The starting design is a 113-residue nanobody that sits against a polymer-forming cytoskeletal protein from Actinomycetes, using its framework as well as its three CDR loops. All structures and binding outcomes here are computed, not measured.

Target sequence: MRTENGKIENRTTLTEYLQLHGMWVGDCTVTHGAHLQLHGTITGDLTVGKGSTATVHGMVSGHLTAIGRVEVAGMVVGRATGGGLTVARGAHVGR

Starting nanobody: QVQLQESGGGLVQAGGSLRLSCAASGNTFSTMIMGWYRQAPGKEREFVAAILPDGTTYYADSVKGRFTISRDNAKNTVYLQMNSLKPEDTAVYYCASMNGGYWGQGTQVTVSS

Backbone model:
Amino acid sequence: MRTENGKIENRTTLTEYLQLHGMWVGDCTVTHGAHLQLHGTITGDLTVGKGSTATVHGMVSGHLTAIGRVEVAGMVVGRATGGGLTVARGAHVGR
Amino acid sequence: QVQLQESGGGLVQAGGSLRLSCAASGNTFSTMIMGWYRQAPGKEREFVAAILPDGTTYYADSVKGRFTISRDNAKNTVYLQMNSLKPEDTAVYYCASMNGGYWGQGTQVTVSS
């Protein structure tokens, strides 16, 4: 639904569908059944709550916690944990 | 605050090469995850490449084998060597700090057929 090529600042939660090609500055929590399609970058940590989902084609510069379903096809620099996590062939996940 | 300034863009024929540079201001460059995005007219901005402080690199599939990202921490500079350029590589290229949340104003790369 919503596509963003710029920066999103001063937000900590995502409660809607977002296709992000730009940057989310800081930590991002995806909640309330929302979906993040990440082609750009989360500069902090990404948490995906139960009932919410994300696809990571770009980069998470911090840690990923996947309670909801998250497919990583890009890069997570930090740790990636959680029962909802799927890591595609060729993706990069730290530790 | 960090400021990023790209240079090295221009017009090149398909099959040619260009080297982009990005100078960063500030005193935290050595801890930055540096990278490049690009945006072609009428298209969404897309990730191109990143380099971590320890030198680890990551590339978008569309540029693997053709582009090389590198960094020189003494000069606070990140580079993008672009070889075997194609018309579809035509875009404004943006240097970025992937953990700092900054990007520059961009430099135009135009690849003619």

Numbering runs sequentially along each chain, without an antibody scheme. In the binder's framework, Tyr37, Glu44 and Arg45 hydrogen-bond to target Thr41, Asn5 and His21 respectively, while Trp103 rests on target Gly22 and Met23. Ile33 in CDR1 and Leu52 in CDR2 meet target Val77, and Tyr58 in CDR2 lies against target Met75. CDR3 contributes Met98 and Gly101. Each mutant is built on and compared with the template, the best design so far, and every change is to the binder.

Compared with the template, does p.Gly101Tyr improve binding?

Result: No, predicted binding declines. Gly101 makes a backbone hydrogen bond to target Lys7. With tyrosine there, the binder has no reliable pose, perhaps because CDR3 needs glycine's small size or flexibility.

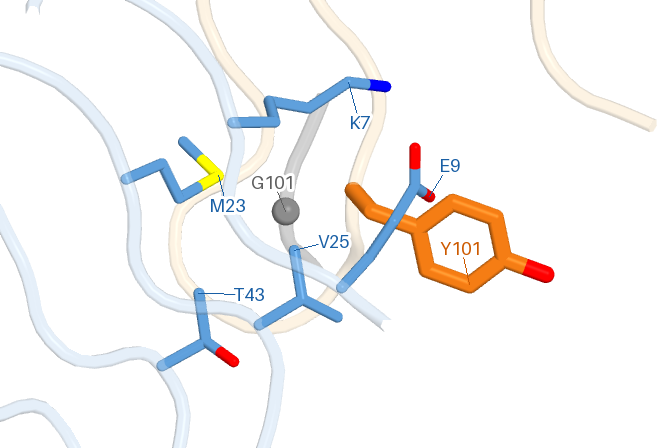
The p.Gly101Tyr change near target Lys7, Met23 and Val25, with the old side chain in gray, the new in orange and target residues in blue. Dashes in these pictures mark polar contacts in a single prediction; a bond that most other predictions lack is treated as absent in the text.

After p.Gly101Asp, does the nanobody bind more or less strongly?

Result: Less strongly, the prediction suggests. An acid might seem a natural partner for target Lys7, but glycine's bond is a backbone one and needs no charge. The mutant cannot be placed with confidence.

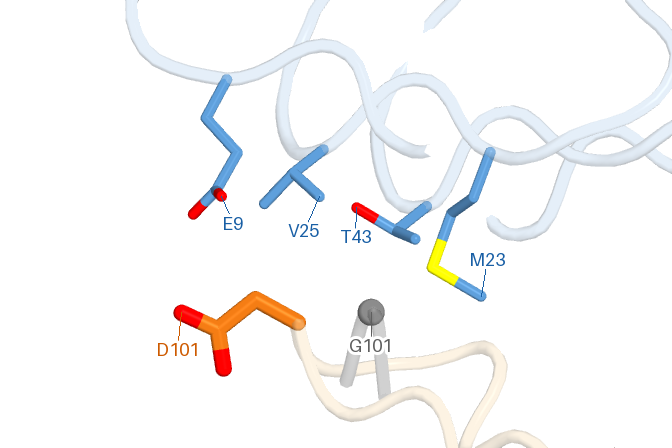
The p.Gly101Asp change near target Glu9, Met23 and Val25.

Does p.Met98Lys improve binding, or is it a liability?

Result: It's a predicted liability. Met98 lies against target Thr41 and Met59 and makes a backbone hydrogen bond to target Ser61. Lysine leaves the pose uncertain, possibly because its charge is costly to bury there.

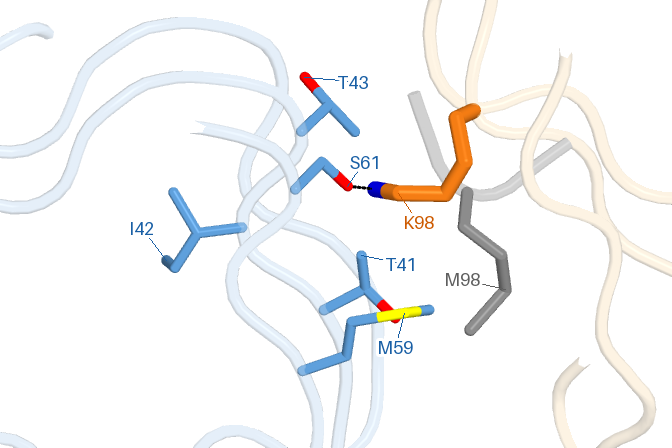
The p.Met98Lys change near target Thr41, Met59 and Ser61.

Could p.Met98Arg give the binder a tighter hold?

Result: No, the modelled hold is looser. Arginine also yields no dependable pose. Both replacements are long and positive, which suggests that the patch at target Thr41 and Met59 prefers methionine's neutral, greasy chain.

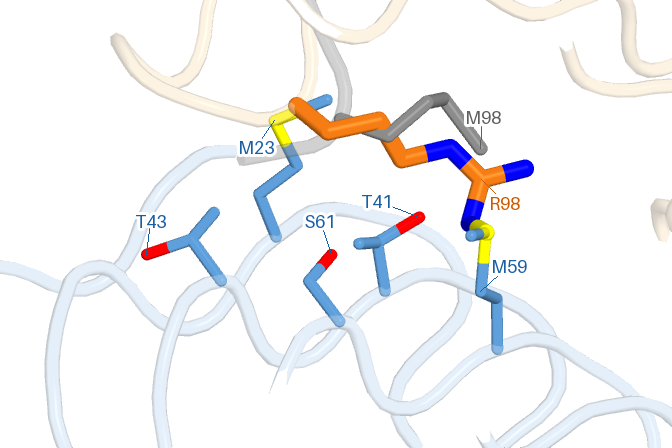
The p.Met98Arg change near target Thr41, Thr43 and Met59.

Does p.Leu52Gly bind better than the template?

Result: No, predicted binding is on a par. Position 52 loses its contact with target Val77, but the pose shifts, bringing binder Tyr58 onto that valine and binder Ala50 onto target Met59. These gains may offset the loss. The template keeps leucine.

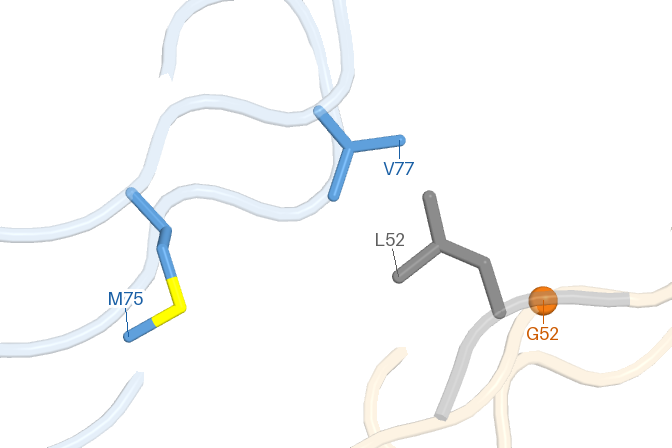
The p.Leu52Gly change near target Met75 and Val77.

With p.Asn99Tyr, is binding stronger or weaker?

Result: Weaker, by prediction. Asn99 in CDR3 only grazes target Thr43 and Ser61. A bulky ring may fit poorly beside these small polar residues, but without a trustworthy pose the cause stays open.

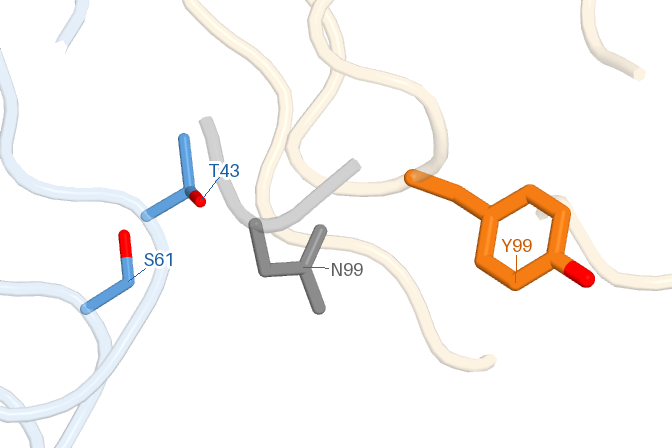
The p.Asn99Tyr mutant laid onto the template's pose, near target Thr43 and Ser61.

Is p.Tyr58Phe an improvement or a liability?

Result: It greatly improves predicted binding and joins the template. Without its hydroxyl, the ring keeps target Met75 and also settles against target Gly74. Binder Ala50 gains target Met59, while Met98 loses target Thr41. A plain hydrophobic ring probably suits this glycine and methionine surface because it has no polar group to strip of water.

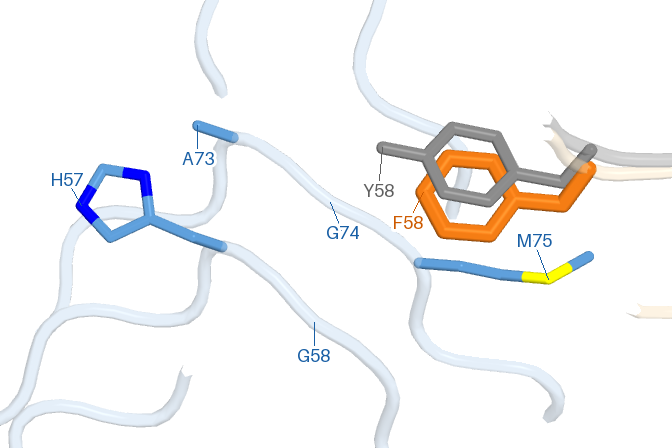
The p.Tyr58Phe change near target His57, Gly74 and Met75.

Could p.Leu52Pro tighten the hold on the target?

Result: No, the computed hold loosens. In this template, Leu52 touches target Met75 and Val77. Proline hardly reaches either, and binder Ile33 loses target Met59. Proline's rigid backbone may also hinder CDR2 from adjusting.

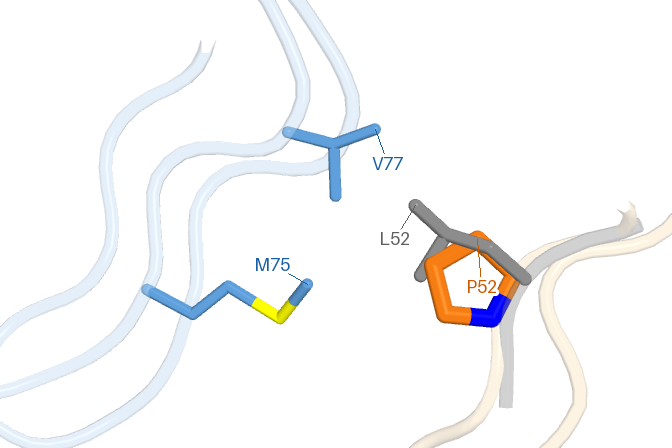
The p.Leu52Pro change near target Met75 and Val77.

Set against the template, does p.Leu52Gln improve binding?

Result: No, predicted binding declines sharply, and no convincing pose emerges. Glutamine is close to leucine in size, so the likelier problem is a polar amide facing hydrophobic target Met75 and Val77.

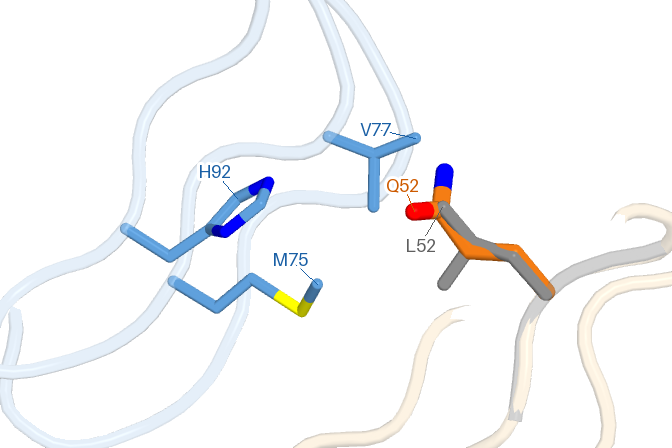
The p.Leu52Gln mutant laid onto the template's pose, near target Met75, Val77 and His92.

After p.Ala96Lys, does the nanobody bind more or less tightly?

Result: Far less tightly, as modelled. Ala96, at the base of CDR3, just brushes target Met23. The lysine mutant has no reliable pose, and there may be no room here for a long, charged chain.

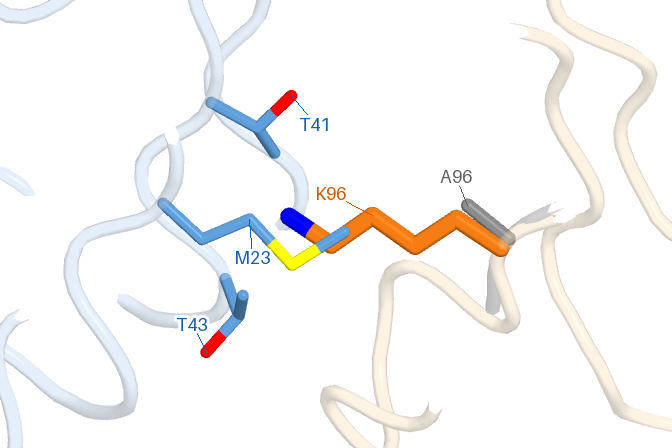
The p.Ala96Lys mutant laid onto the template's pose, near target Met23, Thr41 and Thr43.

Does p.Leu52Val help binding or hinder it?

Result: It helps predicted binding and is carried forward. Valine keeps target Val77 but gives up leucine's contact with target Met75, so contacts alone don't explain the gain. Its compact, branched side chain may steady CDR2 while keeping the position hydrophobic.

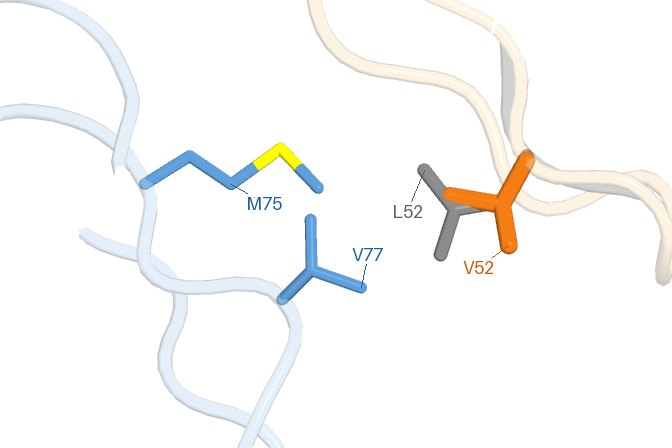
The p.Leu52Val change near target Met75 and Val77.

Could p.Gly101Gln give the binder a firmer grip?

Result: No, the predicted grip is much looser. The backbone bond to target Lys7 survives, and glutamine reaches target Val25. However, binder Tyr37 loses target Met23 and binder Trp103 loses target Gly6. With tyrosine and aspartate also faring worse, a side chain here seems to disturb how the neighboring framework sits.

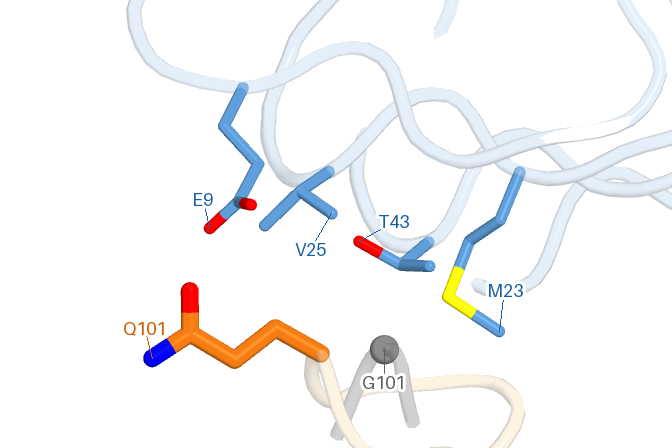
The p.Gly101Gln change near target Glu9, Met23 and Val25.

Does p.Thr56Trp improve on the template's binding?

Result: Yes, predicted binding improves, and this mutant becomes the template. Thr56 in CDR2 only skims target His92, whereas tryptophan spreads across target Met75, Val77, His92, Val93, Gly94 and Arg95. Binder Asp54 also gains a salt bridge to that arginine, though Ile33 loses target Met59. The broad ring probably helps by linking the hydrophobic patch to the target's C-terminal stretch.

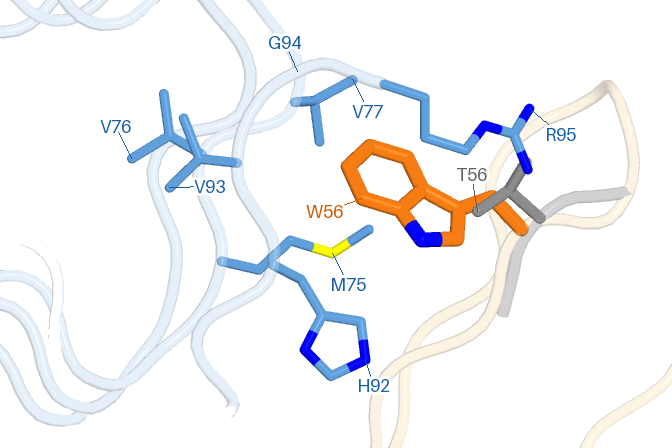
The p.Thr56Trp change near target Met75, Val77, His92 and Arg95.

With p.Asn99Lys, does the nanobody bind more or less strongly?

Result: Much less strongly, the prediction indicates. Like asparagine, lysine scarcely meets target Thr43 and Ser61. Elsewhere, binder Trp56 loses target Val93 and Phe58 loses target His92, while Ile33 gains target Met59 and Tyr37 gains target Gly40. The local contacts offer no explanation, so the harm may be indirect.

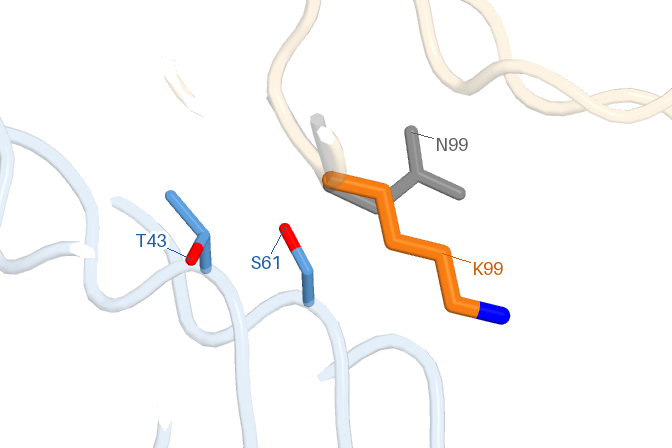
The p.Asn99Lys change near target Thr43 and Ser61.

Does p.Ser97Ala improve binding, or is it a liability?

Result: It's a large predicted liability. Either residue makes only glancing contact with target Met23. Yet binder Trp56 loses target Val93 and Gly94, Tyr37 trades target Met23 for Gly40, and Ile33 gains target Met59. The serine hydroxyl may support the shape of CDR3, though these contacts don't show that.

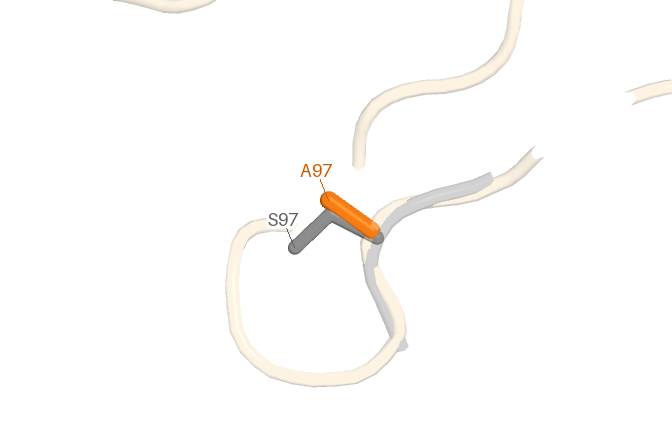
The p.Ser97Ala change, with no target residue close enough to be drawn.

Could p.Phe58Ile give a tighter hold?

Result: No, the modelled hold is far looser. Isoleucine keeps target Gly74 and Met75 but misses His92, and binder Trp56 loses target Val93. Binder Ile33 and Tyr37 pick up target Met59 and Gly40 respectively. Hydrophobicity alone appears insufficient here, so the ring's reach and flat shape probably matter.

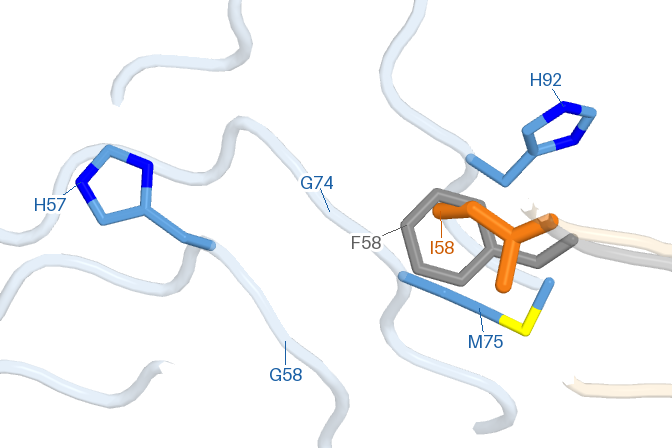
The p.Phe58Ile change near target Gly74, Met75 and His92.

Compared with the template, does p.Phe58Gly bind better?

Result: No, predicted binding declines. The ring's packing against target Gly74, Met75 and His92 all but disappears, and binder Arg45 no longer rests against target Asn5. In return, binder Tyr59 makes a backbone hydrogen bond to target His92, Phe47 meets target Gly58 and Tyr37 meets target Gly40. This may be why glycine costs less than isoleucine.

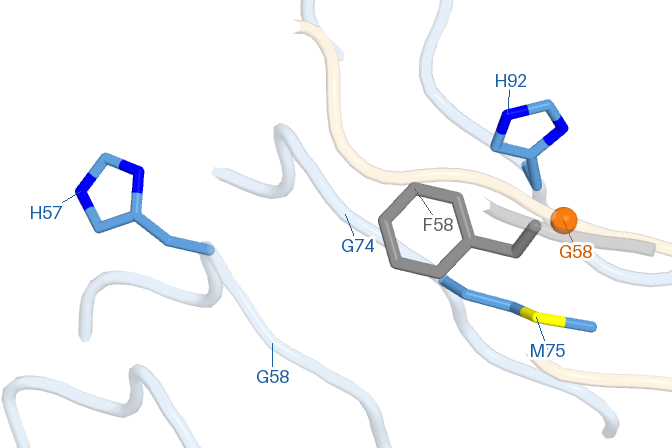
The p.Phe58Gly change near target Gly58, Met75 and His92.

After p.Asp54His, is binding stronger or weaker?

Result: Far weaker, as computed. Asp54 forms a salt bridge with target Arg95, while histidine finds no lasting partner. Binder Trp56 also loses target Val93, although Ile33 gains target Met59. The negative charge probably helps hold the target's C-terminal end against CDR2.

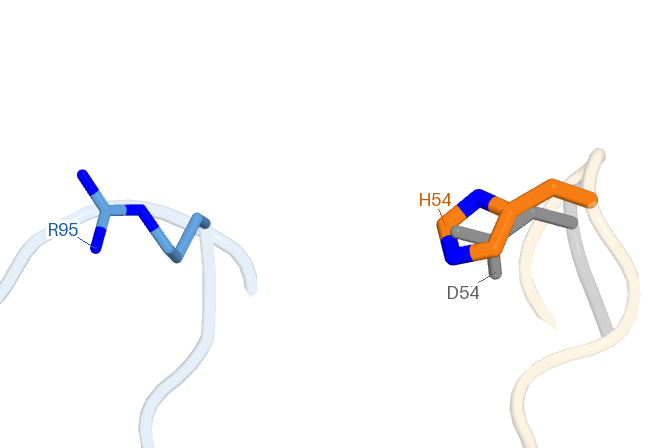
The p.Asp54His change near target Arg95.

The best design overall is p.Leu52Val/p.Thr56Trp/p.Tyr58Phe, with all its changes in CDR2. It is predicted to bind far better than the starting nanobody, and its interface is modelled with confidence.

Final sequence: QVQLQESGGGLVQAGGSLRLSCAASGNTFSTMIMGWYRQAPGKEREFVAAIVPDGWTFYADSVKGRFTISRDNAKNTVYLQMNSLKPEDTAVYYCASMNGGYWGQGTQVTVSS

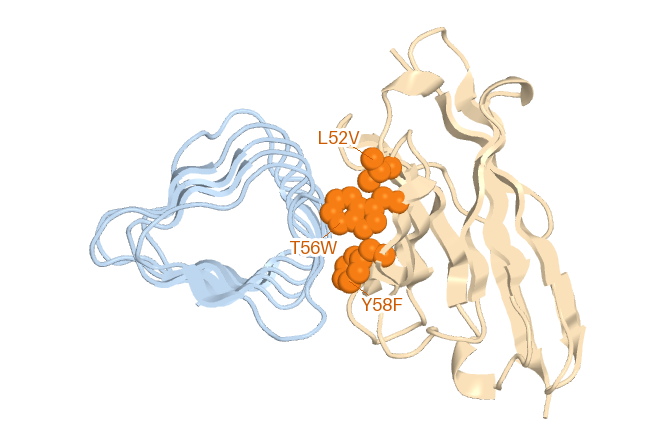
The final complex, with the target in pale blue, the binder in pale orange and the side chains changed by p.Leu52Val/p.Thr56Trp/p.Tyr58Phe as orange spheres.

For this target, the predictions favor a CDR2 that covers the hydrophobic patch at target Met75 and Val77 and extends to the stretch from His92 to Arg95. On the binder, that means a compact hydrophobic valine at 52, a broad tryptophan at 56, a flat ring without a hydroxyl at 58, and an acid at 54 to pair with target Arg95. Binder Tyr37, Glu44, Arg45 and Trp103 form the framework side of the interface, although no mutant tests them.

In CDR3, the predictions favor keeping methionine at 98 and glycine at 101, along with Ala96, Ser97 and Asn99, which are sensitive despite hardly touching the target. They argue against positive charge at binder positions 96, 98 and 99, a bulky ring at 99, glutamine or proline at 52, and giving up the ring at 58.